# Substitutions in a nanobody against a SWIM domain protein

The starting design is a 113-residue nanobody that sits against a mostly helical, acidic surface of its target, zinc finger SWIM domain-containing protein 7 homolog isoform X1 from Oppia nitens. All structures here are computed, so every effect on binding is a prediction rather than a measurement.

Target sequence: MTSNCVQQLLEVLIEKIVKNDNKIADEVMENLVALFDTEMIEALELLDSDNVSKIVSNNNCRHIYQVESGEKSKTRPGRYFCLIDANYCSCDHFRKSLSDDSVLFCKHLIACKLSIAINSFKTITKTNEEMNDLWTKHILI

Starting nanobody: QVQLQESGGGLVQAGGSLRLSCAASGNEFDRRSLGWYRQAPGKEREFVAAISWKGWALYADSVKGRFTISRDNAKNTVYLQMNSLKPEDTAVYYCASLRGDYWGQGTQVTVSS

Numbering runs sequentially along each chain, without an antibody scheme. In CDR1, Arg31 and Arg32 form salt bridges with target Asp50 and Glu45, respectively. In CDR2, the backbones of Trp53 and Lys54 hydrogen-bond to target Asp48, while Trp56 lies against the target's hydrophobic Ile24, Met29, Leu44, Leu47 and Ile118. CDR3 meets target Ile41 and Glu45, and framework Lys64 pairs with target Glu30. This design is the first baseline.

## D30L+L58F

The variant D30L+L58F ranks far lower than the baseline. Asp30 in CDR1 only grazes target Lys72, while Leu58 in CDR2 rests against target Glu30 and Val33. The variant has no reliable modelled placement, so the effects of the lost charge and the added ring cannot be separated.

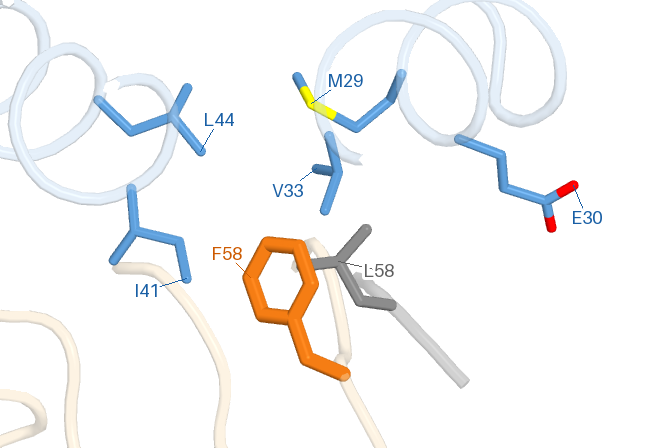
L58F near target Glu30, Val33 and Ile41, with the old side chain in gray, the new one in orange and target residues in blue. Here and below, any dashes link polar atoms that lie close in one sampled model; the text goes by what most predictions agree on, which may be fewer bonds.

## S52A+K54M

With S52A+K54M in CDR2, the nanobody is predicted to bind far worse. Ser52 makes only marginal contact, but Lys54 hydrogen-bonds to the backbone of target Leu47 and pairs with target Asp50. Methionine keeps a long side chain without the charged amine, which may be why no dependable pose emerges.

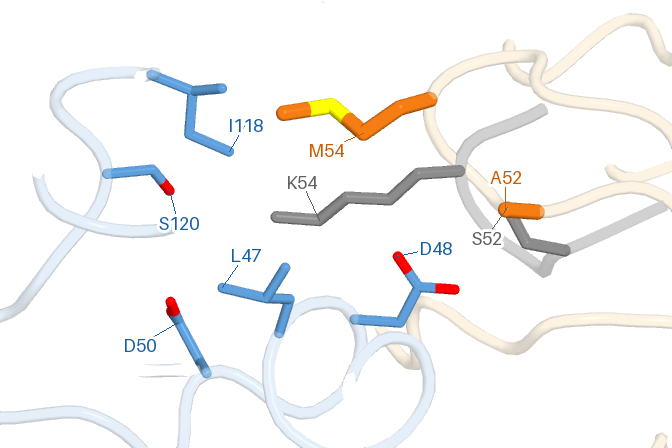
S52A+K54M beside target Leu47, Asp48 and Asp50.

## R99Y+D101W

The predicted effect of R99Y+D101W in CDR3 is strongly negative. Arg99 lies against target Glu45 and forms a salt bridge with it, whereas Asp101 has no lasting contact. The variant's position is uncertain. Losing a positive charge beside an acidic surface is a plausible cause, as is the bulk of the new rings.

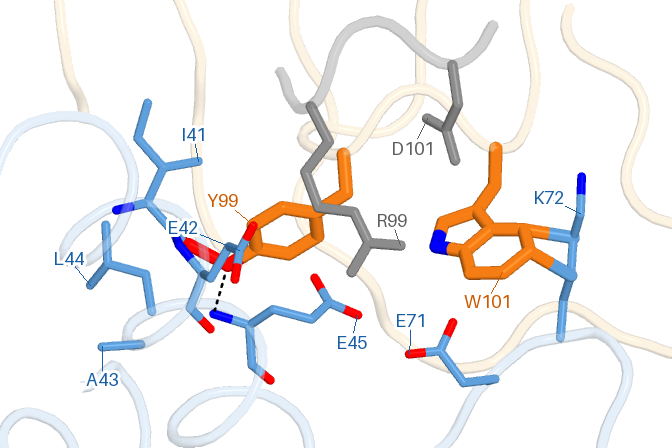
R99Y+D101W near target Ile41, Glu42 and Glu45.

## F29E

F29E makes the modelled interaction much weaker. Phe29 in CDR1 has no steady hold on the target, yet with glutamate there the nanobody cannot be placed with confidence. Direct contacts do not explain the result.

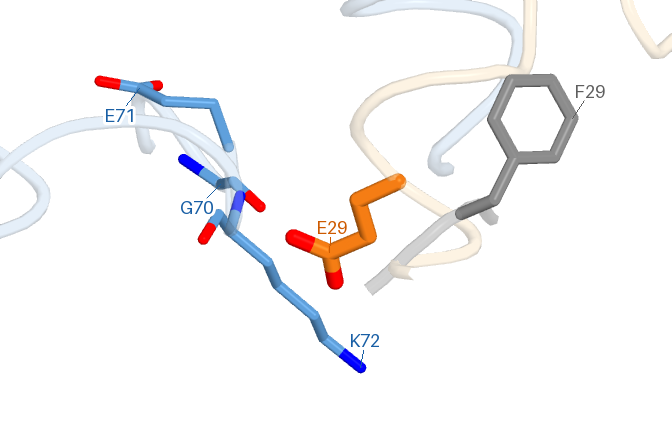
F29E laid onto the baseline pose, near target Gly70, Glu71 and Lys72.

## R32N+S52D

R32N+S52D ranks about level with the baseline and is not kept. In CDR1, Asn32 gives up the arginine's salt bridge to target Glu45, and in CDR2, position 52 goes from brushing target Asp48 to sitting near the like charge of target Glu30. Both changes look unfavorable, but the nanobody adopts a different pose, so the tie says little about what the original pose tolerates.

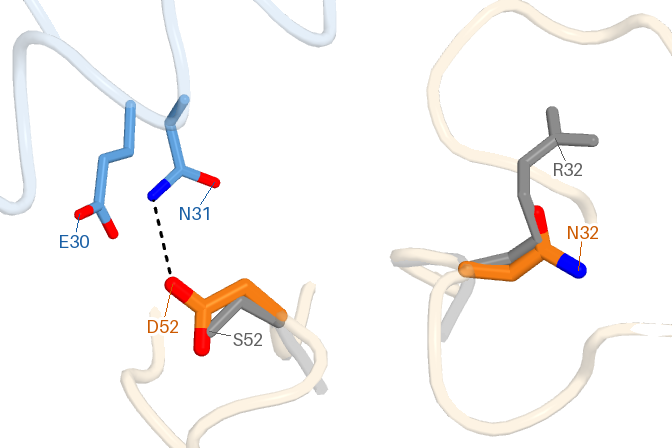
R32N+S52D with the old binder laid onto the new pose, showing target Glu30 and Asn31.

## D30G+R31L

The CDR1 pair D30G+R31L is predicted to bind far worse. Binder Asp30 is peripheral, but Arg31 both pairs with target Asp50 and hydrogen-bonds to the backbone of target Asp48. A leucine side chain can do neither, and glycine may loosen the loop. Either could account for the lack of a clear pose.

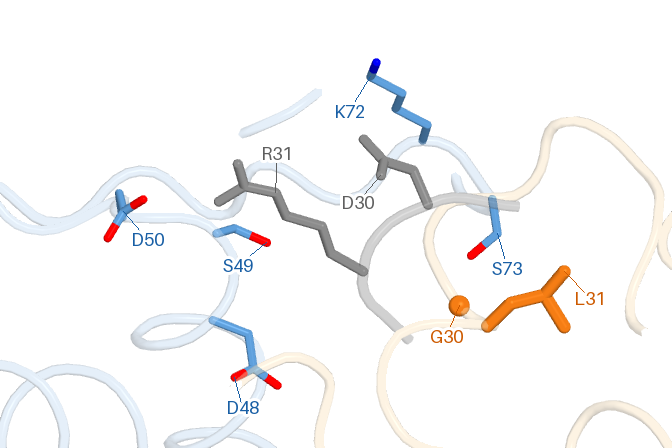
D30G+R31L laid onto the baseline pose, near target Asp48, Asp50 and Lys72.

## L58F+L98V

L58F+L98V ranks higher and becomes the baseline. Where Leu58 touches target Glu30 and Val33, Phe58 reaches the target's Val33, Met40, Ile41 and Leu44, a nonpolar patch well suited to an aromatic ring. In CDR3, the shorter Val98 keeps contact with target Ile41 and adds Glu42.

The pose shifts: binder Arg31 gains contact with target Ser49 and binder Arg32 settles against target Glu45, while CDR2 loses hydrogen bonds to target Leu47 and Asp48. Better hydrophobic packing may outweigh those losses, but neither substitution can take sole credit. L58F also appears in the poorly ranked D30L+L58F, so its partner matters.

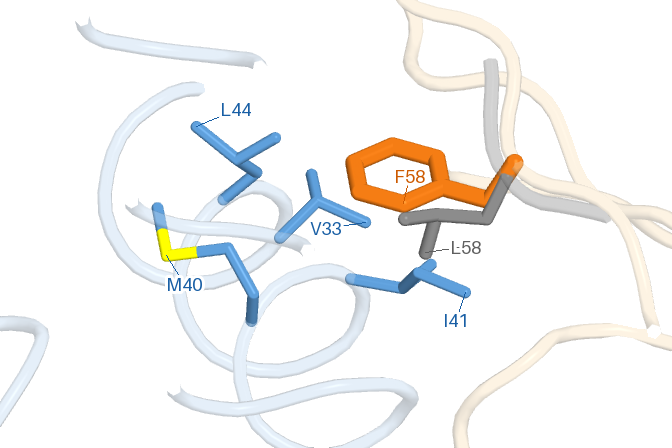
L58F with the old binder laid onto the new pose, among target Val33, Met40, Ile41 and Leu44.

## V98P

With V98P, the modelled interaction gets much weaker. Pro98 still touches target Ile41 but no longer Glu42, which binder Arg99 now lies against, and CDR2 regains contacts with target Asp48. These modest changes hardly explain so large a drop. Proline restricts the backbone and lacks an amide hydrogen, which may suit CDR3 poorly.

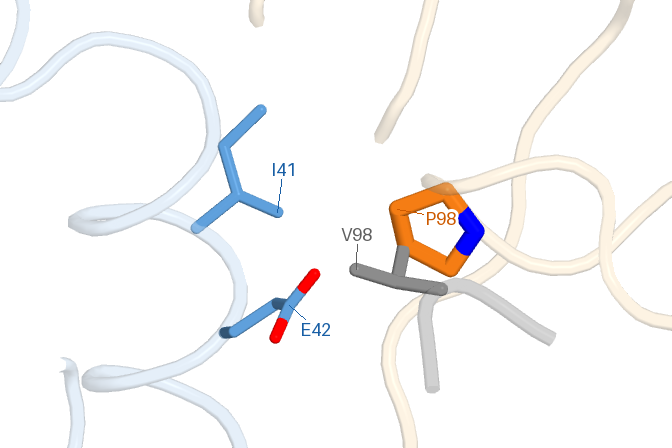
V98P beside target Ile41 and Glu42.

## W56F

W56F has a strongly negative predicted effect. In this baseline, Trp56 of CDR2 lies against target Asp26, Met29 and Leu44; with phenylalanine, no trustworthy pose is found. Aromatic character alone seems insufficient, perhaps because the smaller ring covers less of this surface.

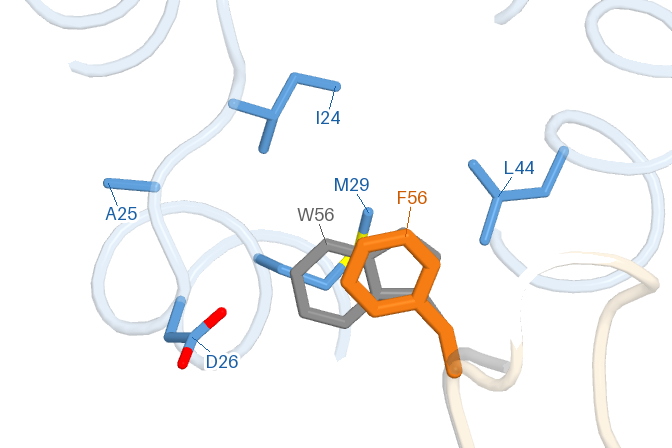
W56F laid onto the baseline pose, near target Asp26, Met29 and Leu44.

## R32M

The R32M variant ranks far lower. Arg32 in CDR1 rests on target Glu45 and here forms salt bridges with both that residue and target Glu71. Methionine could supply similar packing but no charge, and the variant's placement is unresolved, suggesting that this pose relies on the ion pairing.

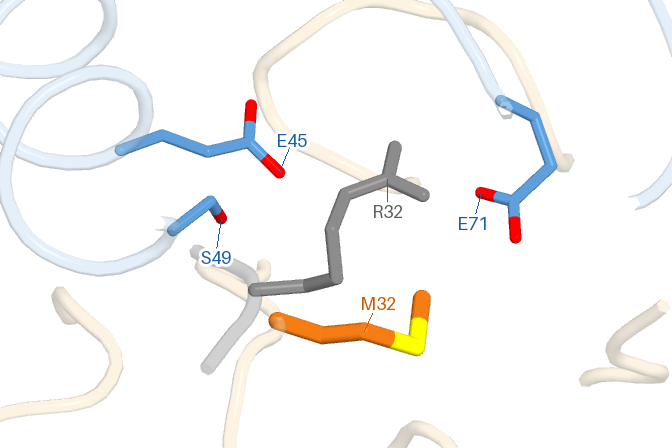
R32M laid onto the baseline pose, near target Glu45, Ser49 and Glu71.

## D30L+S33P

The D30L+S33P variant is predicted to bind better, and both CDR1 substitutions join the baseline. Neither Asp30 nor Leu30 holds a steady target contact. Ser33 touches target Glu45 and hydrogen-bonds to it through the backbone; Pro33 loses that bond but sets its ring against target Leu44, Glu45 and Asp48.

As the pose shifts, binder Trp53 and Lys54 recover their backbone hydrogen bonds to target Asp48, while binder Arg31 leaves target Ser49 and binder Trp56 leaves target Asp26. Proline may help through packing and loop stiffness, although an indirect contribution from Leu30 cannot be excluded.

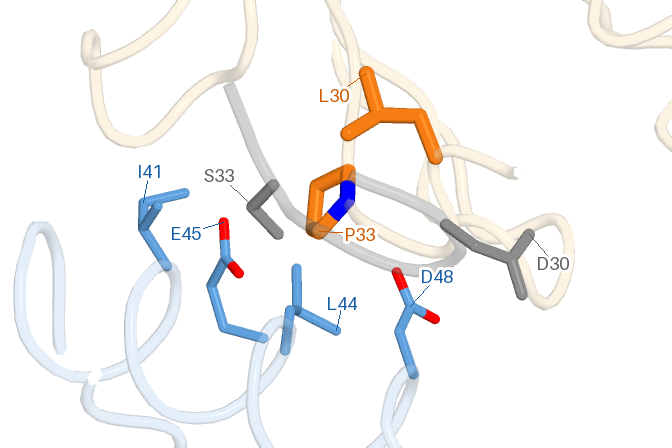
D30L+S33P with target Ile41, Leu44, Glu45 and Asp48.

## R32Y+K54R

R32Y+K54R leaves the modelled interaction much weaker. Tyr32 only skims target Glu45 and Asp48, and the salt bridge from position 32 disappears. Arg54 keeps the pairing with target Asp50 and adds hydrogen bonds to target Ser120 and the Leu47 backbone, but loses the lysine's packing against Leu47 and Asp48. The lost ion pair and reduced packing may outweigh the new bonds.

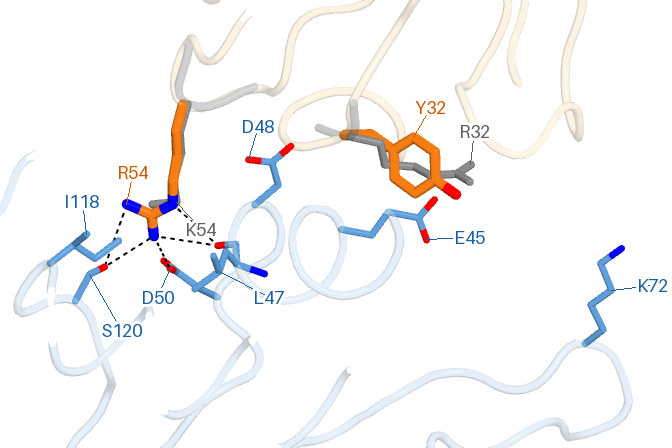
R32Y+K54R near target Glu45, Asp48, Asp50 and Ser120.

## W56V+A57P

For W56V+A57P in CDR2, the predicted effect is strongly negative. Trp56 spans the target's hydrophobic patch around Met29, Leu44 and Leu47, while Ala57 just brushes target Met29. The variant finds no convincing pose. Valine is probably too small to cover the patch, consistent with W56F, and proline may also distort the backbone.

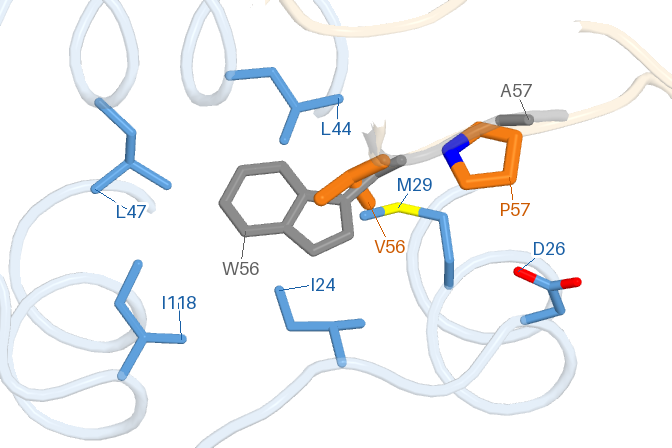
W56V+A57P near target Ile24, Met29, Leu44, Leu47 and Ile118.

## W53K+R99I

Combining W53K in CDR2 with R99I in CDR3 gives a variant that ranks far lower. Trp53 lies against target Asp48, and Arg99 now pairs with target Glu42, though close to the like charge of target Lys107. The variant cannot be reliably positioned. Any relief of that repulsion seems too little to offset removing both the ring and the salt bridge.

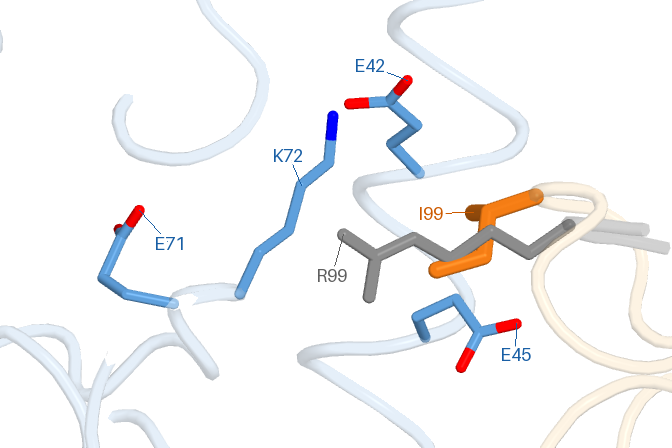
R99I near target Glu42, Glu45 and Glu71.

## F29E on the current baseline

This time F29E has a positive predicted effect and is carried forward. Neither Phe29 nor Glu29 contacts the target steadily, and binder Arg31 loses its packing against target Asp48, so the contacts do not explain the gain. The same substitution ranks far lower in the starting design, which shows how much its effect depends on the surrounding sequence.

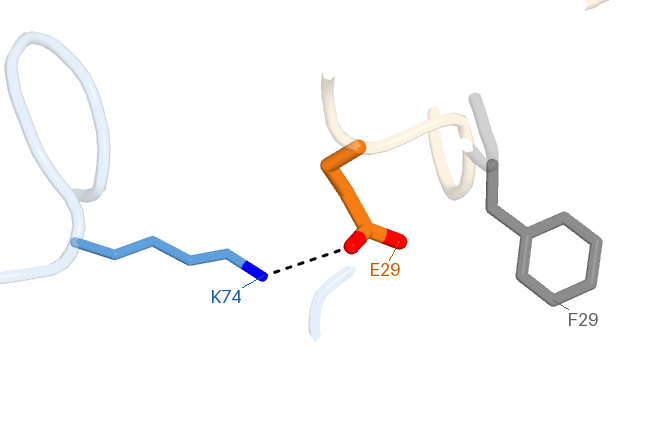
F29E with the old binder laid onto the new pose, near target Lys74.

## R32M+A57E

R32M+A57E is predicted to bind far worse. Methionine again removes the charge that pairs binder position 32 with target Glu45, and glutamate adds an acid where binder Ala57 lightly meets target Met29. No firm pose results. The earlier R32M variant suggests that the lost charge could suffice, leaving the effect of A57E unknown.

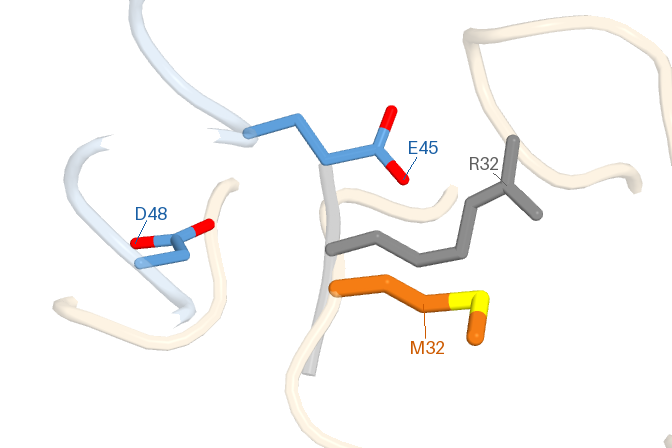
R32M beside target Glu45 and Asp48.

## The resulting design: F29E+D30L+S33P+L58F+L98V

The best design ranks far higher than the start, and its interface is predicted with confidence.

Final sequence: QVQLQESGGGLVQAGGSLRLSCAASGNEELRRPLGWYRQAPGKEREFVAAISWKGWAFYADSVKGRFTISRDNAKNTVYLQMNSLKPEDTAVYYCASVRGDYWGQGTQVTVSS

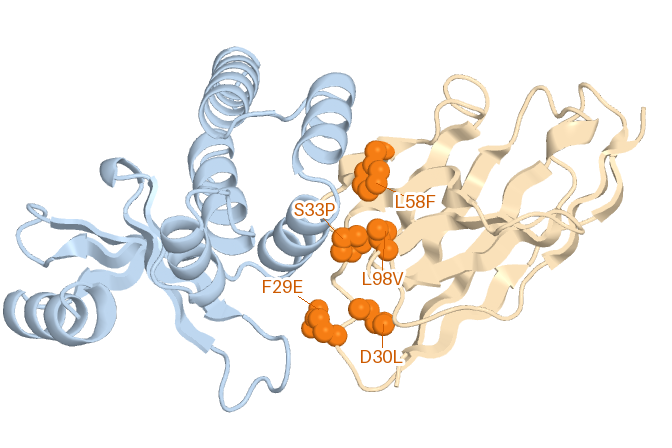
The whole final complex, with the target in pale blue, the binder in pale orange and side chains that differ from the start as orange spheres.

## What this target wants from a binder

The predictions favor positive side chains facing the target's acids: binder Arg31 and Lys54 at target Asp50, Arg32 at target Glu45, Arg99 at target Glu42 and Lys64 at target Glu30. The backbones of binder Trp53 and Lys54 hold target Asp48. Among the charges, only Arg32 is tested by a single substitution.

They also favor broad hydrophobic cover, with tryptophan at binder position 56 over target Met29, Leu44 and Leu47, and phenylalanine at 58 over target Met29, Val33 and Ile41. The binder's compact Pro33 and Val98 complete the packing, although these and Phe58 all enter through paired substitutions.

The changes to avoid are shrinking Trp56, placing proline at binder position 98 and neutralizing the basic interface residues, which at best gives a tie in a different pose. Binder positions 29 and 30 make no steady contact, and the predictions favor glutamate and leucine there only in some sequence backgrounds.